# Side-chain swaps in a minibinder against a Bacteroidales ParE toxin

Target, the ParE toxin of a type II toxin-antitoxin system (parDE): MQQYKYLYTKRAAAKIRSFYKNVAKKYRHTYSYEDMERNVRDAFFAIYAIERSLPRRKPTLSRWAGYHMANTDKWYYAYVIEGDTIKVVDACHAQNMR

Starting binder, 84 residues: EFEKLLAKLLQLAFAFALQITDKEDENGEPYMEIEIAFIDNGKVIASVRFRVYNDSLGEEDLEKLREVLRKLEEAEAEEEAAAQ

Predicted structure:
Amino acid sequence: MQQYKYLYTKRAAAKIRSFYKNVAKKYRHTYSYEDMERNVRDAFFAIYAIERSLPRRKPTLSRWAGYHMANTDKWYYAYVIEGDTIKVVDACHAQNMR
Amino acid sequence: EFEKLLAKLLQLAFAFALQITDKEDENGEPYMEIEIAFIDNGKVIASVRFRVYNDSLGEEDLEKLREVLRKLEEAEAEEEAAAQ
Repeated sequence: MQQYKYLYTKRAAAKIRSFYKNVAKKYRHTYSYEDMERNVRDAFFAIYAIERSLPRRKPTLSRWAGYHMANTDKWYYAYVIEGDTIKVVDACHAQNMR
Repeated sequence: EFEKLLAKLLQLAFAFALQITDKEDENGEPYMEIEIAFIDNGKVIASVRFRVYNDSLGEEDLEKLREVLRKLEEAEAEEEAAAQ
């Protein structure tokens, strides 16, 4: 079974971090910084759950033309495969994919 | 505990490489090996590798995570100060 390394580029990581930072700002009475940190970690690890299937779907976003796409229930990831490394070059929360 | 340390590490403004491998130790006990390399300007500036048994981490590996967190927090603070 092929085991991949997942490289999150600064851009892809920033998309995930910024999303939950904005949620924490908008809902500060009910959403803590610990919630934000946990959700960010979970988003980074969620792609591991799809590692074995490693879907190579054609992206629905035009700016992702030429990349592979994978998703969980919360996040879509644009990626390329470089040897044993899956390079995640962009990410988009599922609510923004409509 | 280690989940919180990990969450704090991944919140820092760096690119990173993550690798998770299912393995067995010398006694045949299963564990998950986690390796994280933090990248700034295309260069690895810190890395850590540790074993997780039943979602728990030994104290030696917890200290490794704390040390990497301190190092990366210092690097981030130095970059912010230098931007002044």

The site has a strand edge and a helical face. Binder Phe16 and Leu18 pair their backbones with target Tyr8 and Tyr6, while the side chains of binder Leu10, Phe16, Leu18 and Ile20 cover target Phe44, Phe45 and Tyr48. The binder's first helix lies along target Glu34, Glu37 and Arg41, and the backbone leaving that helix hydrogen-bonds to target Arg17.

All structures and outcomes here are computed, and none comes from an assay. Each design applies swaps to the best binder so far, the incumbent, and is compared with it.

(1) A17L with E26K improves predicted affinity. In the binder's first strand, Leu17 rests on target Lys5 and Leu7 as alanine did, and plausibly buries more of their nonpolar surface. Binder loop position 26 makes no lasting contact either way, so leucine is the likelier contributor, although it is not tested alone. Both swaps are carried forward.

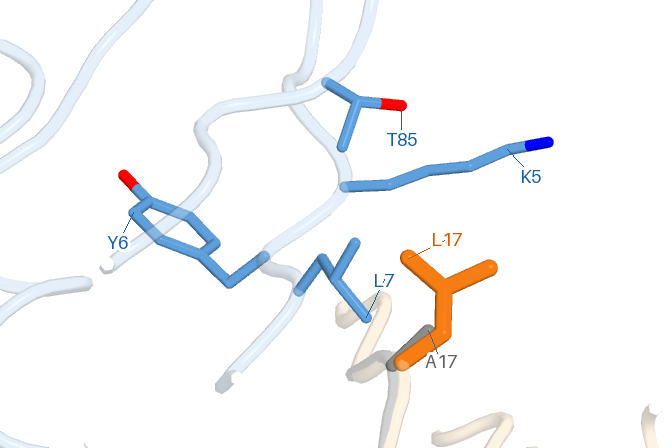
A17L beside target Lys5, Tyr6 and Leu7, with the old side chain gray, the new one orange and target residues blue. Only one of the repeated predictions is pictured each time, with dashes for its possible hydrogen bonds; the text goes by what most predictions agree on, which may be fewer bonds.

(2) A15P with D22E gives a predicted loss of affinity. Binder Pro15, at the start of the first strand, keeps alanine's contacts with target Thr9 and Lys10, and Glu22 hydrogen-bonds to target Tyr48, which aspartate only grazed. These contacts do not explain the loss. Proline restricts the backbone and lacks an amide hydrogen, which may be awkward beside the paired strands.

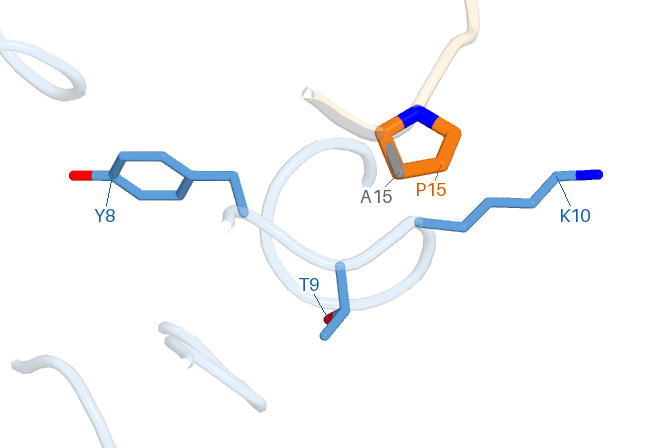
A15P with target Tyr8, Thr9 and Lys10.

(3) L12T with A15P is predicted to bind less well. Binder loop residue 12 hydrogen-bonds to target Arg17 through its backbone, so threonine can keep that bond. Pro15 again meets target Thr9 and Lys10, but binder Leu17 loses target Lys5, suggesting a small shift along the strand.

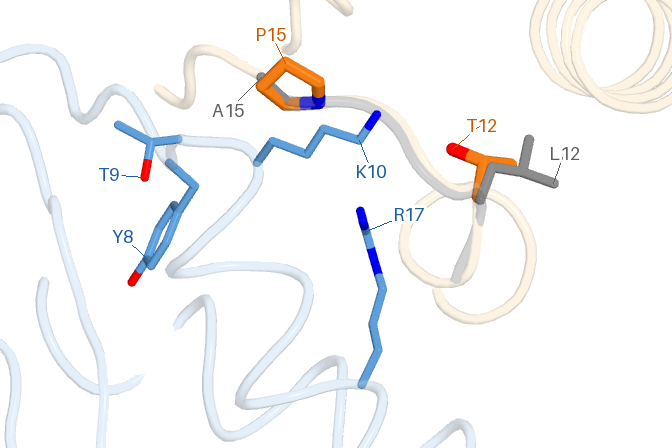
L12T and A15P near target Thr9, Lys10 and Arg17.

(4) With A7N and A15P, computed affinity is lower than the incumbent's. Asn7, in the binder's first helix, still packs against target Glu37 and replaces alanine's packing on Arg41 with a hydrogen bond. The backbone of binder Glu3 loses its own bond to that arginine, so one polar contact merely replaces another. The proline, its contacts unchanged, could also be responsible.

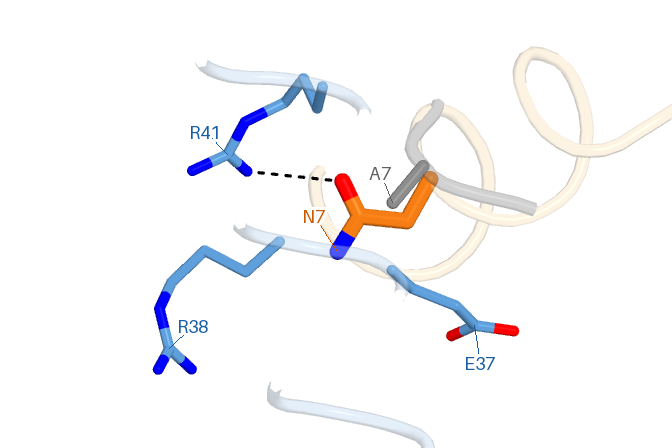
A7N facing target Glu37, Arg38 and Arg41.

(5) With L12T, A15P and E35S present, the binder's hold is expected to loosen. Binder Thr12 and Pro15 preserve the earlier contacts, and position 35, in the second strand, has no steady target partner as glutamate or serine. Adding serine thus fails to rescue the pair from design 3, and the contacts offer no reason for the loss.

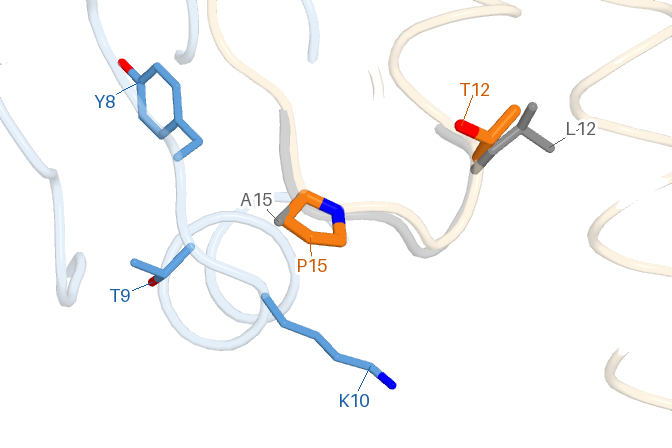
L12T and A15P alongside target Tyr8, Thr9 and Lys10.

(6) A15P with T21R is modelled as probably looser than the incumbent. Binder strand residue 21 only brushes target Gln3, as threonine or arginine, and Pro15 stays on target Thr9 and Lys10. Proline is common to five losses with differing partners, making it the leading suspect.

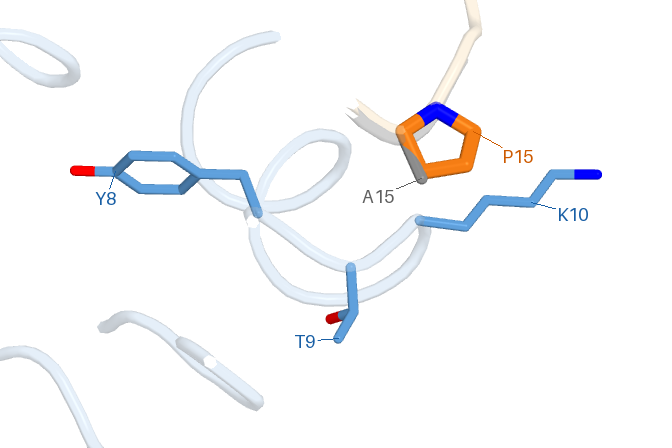
Target Tyr8, Thr9 and Lys10 around the A15P swap.

(7) F16E with L18Q greatly weakens predicted affinity, and no reliable bound arrangement emerges. Binder Phe16 covered target Tyr8 and Phe44, and Leu18 covered Phe45, while both formed backbone bonds to the target strand. Burying a charge and an amide against these aromatic rings would cost hydration with little return. The pair appears central, though the two swaps cannot be separated.

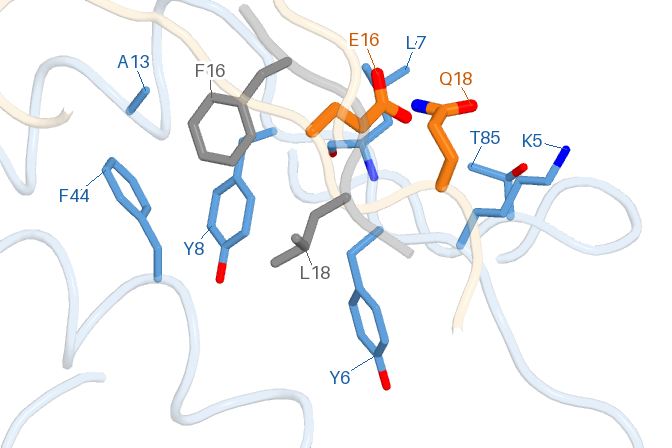
F16E and L18Q laid onto the earlier design's pose, near target Tyr6, Tyr8 and Phe44.

(8) A7E with L12I gives predicted parity. Binder Glu7 adds packing on target Arg38 and a salt bridge to Arg41, but sits near the like charge of Glu37, and the bond from binder Glu3 to Arg41 disappears. These effects may cancel. Binder Ile12 retains the backbone bond to target Arg17. The incumbent stays.

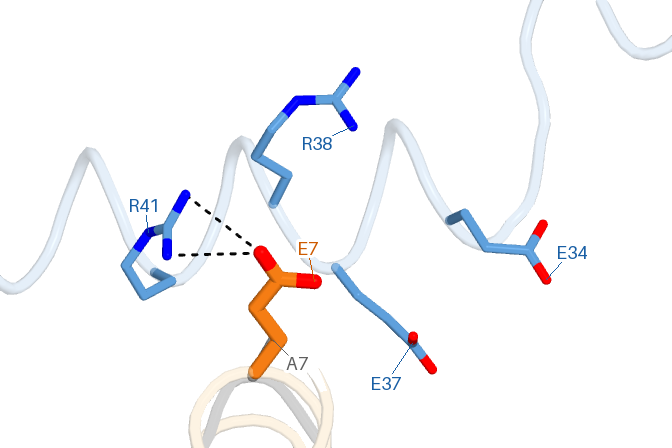
A7E among target Glu34, Glu37, Arg38 and Arg41.

(9) Q11M, A13P and T21R together are predicted to bind better. At the end of the binder's first helix, Gln11 touched target Glu37 and Val40; Met11 keeps both and reaches Lys21 and Met36. A long, flexible, nonpolar side chain plausibly suits this patch. Binder Pro13 only skims target Lys10 and Arg17, as alanine did, though it may stiffen the loop, and Arg21 grazes target Gln2 instead of Gln3. All three are carried forward, with their individual shares unresolved.

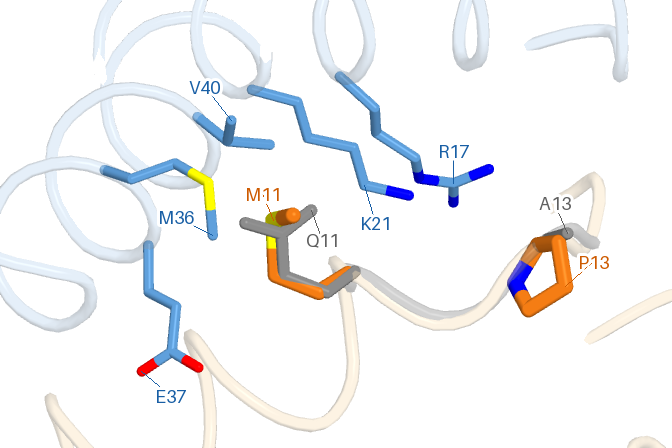
Q11M and A13P with target Arg17, Lys21, Met36, Glu37 and Val40.

(10) With A7F and Q19R, computed affinity is similar to the incumbent's. Binder Phe7 keeps target Glu37 but trades Arg41 for Met36 and Val40. The helix contacts rearrange: binder Glu3 and Leu10 lose Arg41, Leu10 gains Val40, Met11 gains Arg17, and Lys4 moves its salt bridge from Glu34 to Glu37. Binder Arg19 still packs on target Lys5, now with like charges close together. Neither swap is kept.

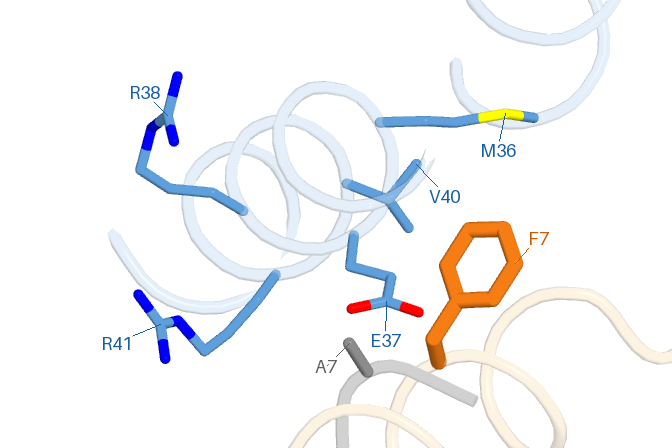
A7F against target Met36, Glu37, Val40 and Arg41.

(11) With L10I and I20Y, the binder's hold is expected to loosen sharply. Binder Ile10 keeps target Arg17, Arg41 and Phe44 but exchanges Phe45 for Val40. Binder Tyr20 stays on target Tyr48 and bonds to its backbone, yet also leaves Phe45. Binder Glu3 and Ala7 lose Arg41, and Met11 loses Glu37. Altered branching and a larger ring probably unsettle the core, uncovering Phe45 at two positions at once.

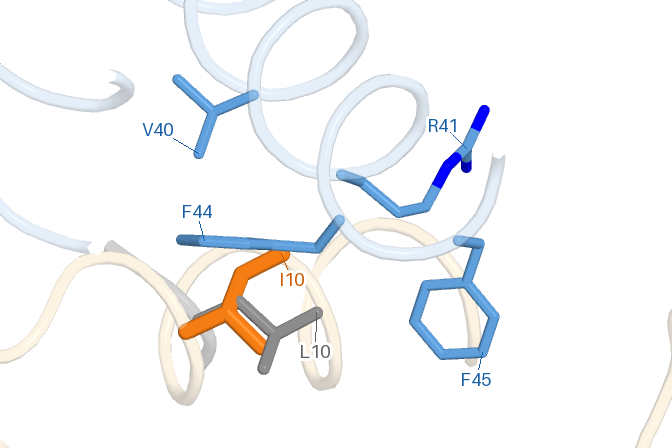
L10I beside target Val40, Arg41, Phe44 and Phe45.

(12) L12I with A15P is modelled as roughly indistinguishable from the incumbent. Both binder positions keep their contacts, and binder Ile34, in the second strand, now reaches target Phe45. That packing might offset a cost from proline; in any case, Pro15 does not always bring a loss. The incumbent stays.

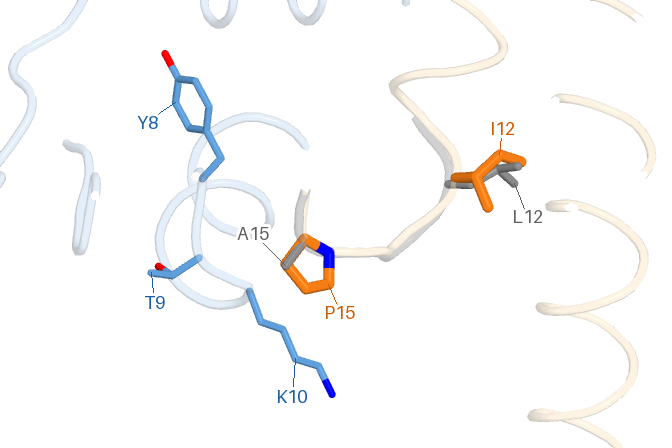
L12I and A15P near target Tyr8, Thr9 and Lys10.

(13) M11R, A15P and R21V weaken predicted affinity. Binder Arg11 gains a salt bridge to target Glu37, a hydrogen bond to Tyr33 and a backbone bond to Arg17, but gives up methionine's packing on Lys21 and Val40. Binder Val21 hardly meets the target, and Pro15 keeps the usual contacts. The polar gains may not repay the lost packing, though proline clouds that inference.

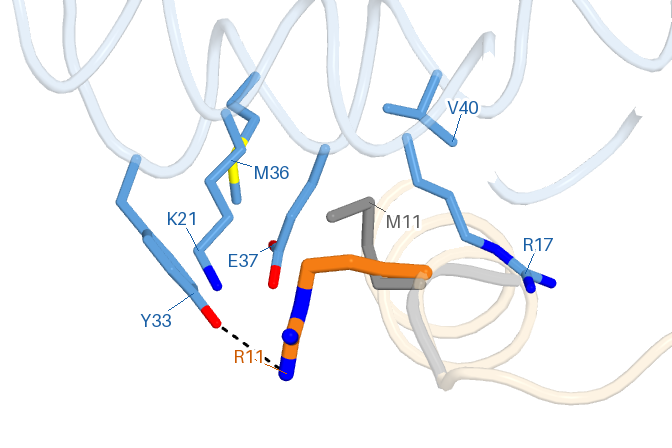
M11R among target Arg17, Lys21, Tyr33, Glu37 and Val40.

(14) F2P with D22E gives a predicted gain. Binder residue 2 has no stable target contact, and proline is often comfortable at the start of a helix. Binder Asp22 already hydrogen-bonds to target Tyr48 in this incumbent, and Glu22 does likewise. Elsewhere, binder Ile34 gains target Phe45 as Leu10 releases it, and Leu6 leaves Arg41. The contacts give no clear cause, but a slight reseating is possible. Both swaps are carried forward.

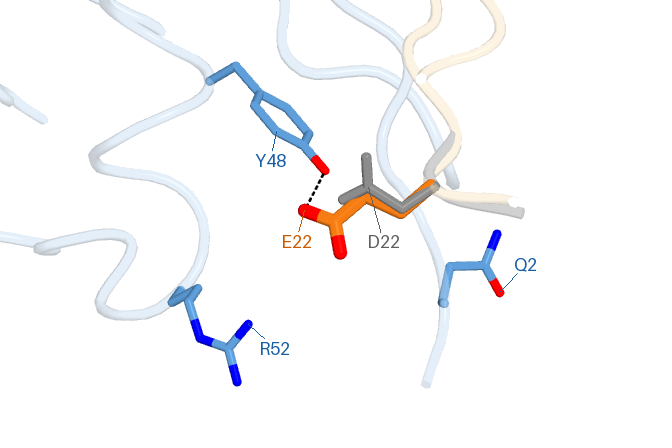
D22E with target Gln2, Tyr48 and Arg52.

(15) E22D with I34V is predicted to be neutral for binding. Each binder side chain shortens by one carbon, yet Asp22 still bonds to target Tyr48 and Val34 still touches Phe45. This tolerance hints that the preceding gain owes more to Pro2 than to glutamate. Neither swap is kept.

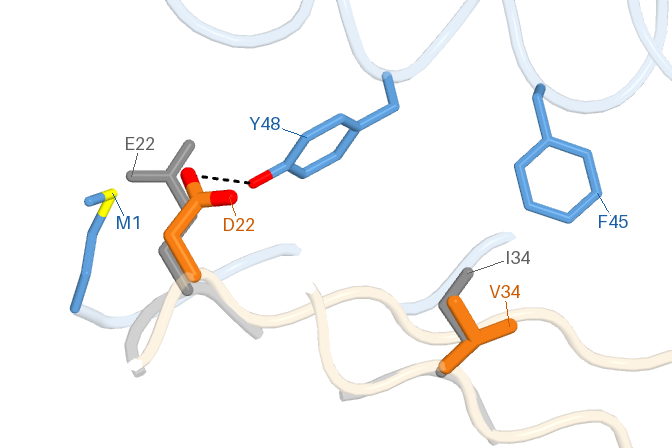
E22D and I34V beside target Phe45 and Tyr48.

(16) With E3D, M11L and F14Q, computed affinity is lower. Binder Asp3 forms a salt bridge to target Arg41 in place of a backbone bond, while Ala7 loses that arginine. Binder Leu11 keeps target Met36, Glu37 and Val40 but misses Lys21, consistent with methionine's reach being useful. Binder Gln14 retains the loop's backbone bond to target Arg17. Any of the three could contribute.

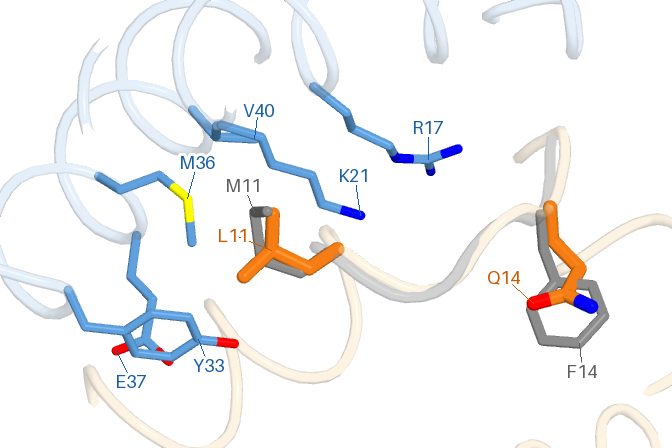
M11L and F14Q near target Arg17, Lys21, Met36 and Val40.

(17) With K4R, A7K and A15H, the hold is expected to loosen. Binder Arg4 loses lysine's salt bridge to target Glu34, which Lys7 takes over while packing on Glu37, Arg38 and Arg41. Binder His15 adds a bond to the backbone of target Tyr8, and Met32 reaches Tyr48, but Glu3 loses Arg41. The salt bridge is only relocated, and a lysine between two target arginines may be costly.

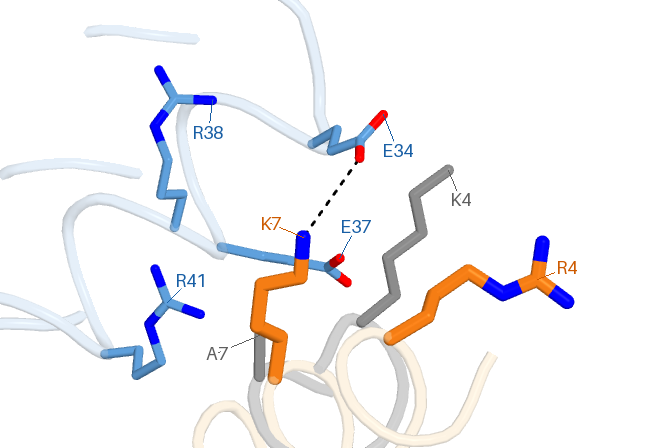
K4R and A7K facing target Glu34, Glu37, Arg38 and Arg41.

(18) K8Y, E22Y and I36W are modelled as probably looser than the incumbent. Binder Tyr8 only grazes target Glu37, as lysine did, Tyr22 forfeits the hydrogen bond to target Tyr48, and second-strand position 36 remains without a steady partner. Binder Glu3 and Ala7 lose target Arg41, and Met11 loses Glu37. The large rings add no interface and may disturb the helix's placement.

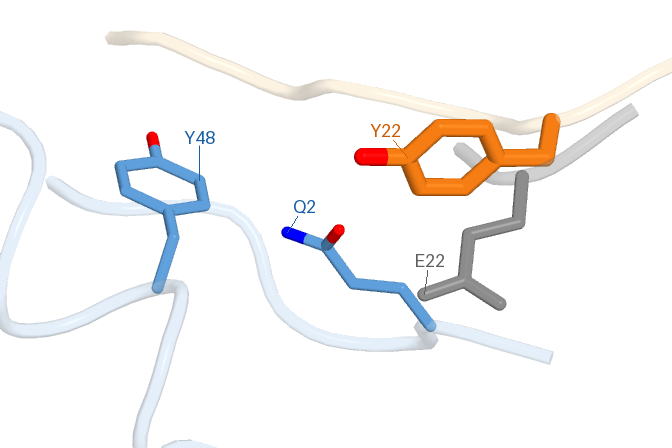
E22Y with target Gln2 and Tyr48.

The best binder overall is design 14, which carries F2P, Q11M, A13P, A17L, T21R, D22E and E26K. It has a confidently modelled interface and is predicted to bind far better than the start.

Final binder: EPEKLLAKLLMLPFAFLLQIREKEDKNGEPYMEIEIAFIDNGKVIASVRFRVYNDSLGEEDLEKLREVLRKLEEAEAEEEAAAQ

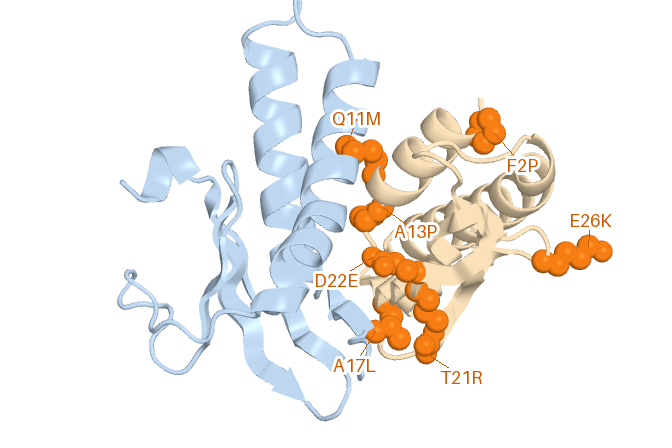
The final complex, with the target pale blue, the binder pale orange and side chains that differ from the start as orange spheres.

The predictions favor a binder that pairs with the target strand at Tyr6 and Tyr8 and covers Phe44, Phe45 and Tyr48 with nonpolar side chains. Binder Leu10, Phe16, Leu18 and Ile20 form this core, assisted by isoleucine or valine at 34. Around it, the favored binder residues are leucine at 17 over target Lys5 and Leu7, methionine at 11 spanning Lys21, Met36 and Val40, and either acid at 22 for Tyr48. Binder Lys4 pairs with target Glu34, alanine suffices at 7, and the backbone at 10, 12 and 14 holds target Arg17.

The predictions most strongly disfavor the paired polar swaps at binder positions 16 and 18 and the joint reshaping of 10 and 20. Proline at 15 usually accompanies a loss, although proline at 2 and 13 appears in improved designs. Extra salt bridges or aromatic bulk along the first helix bring no predicted benefit in the combinations tried, where they displace existing contacts.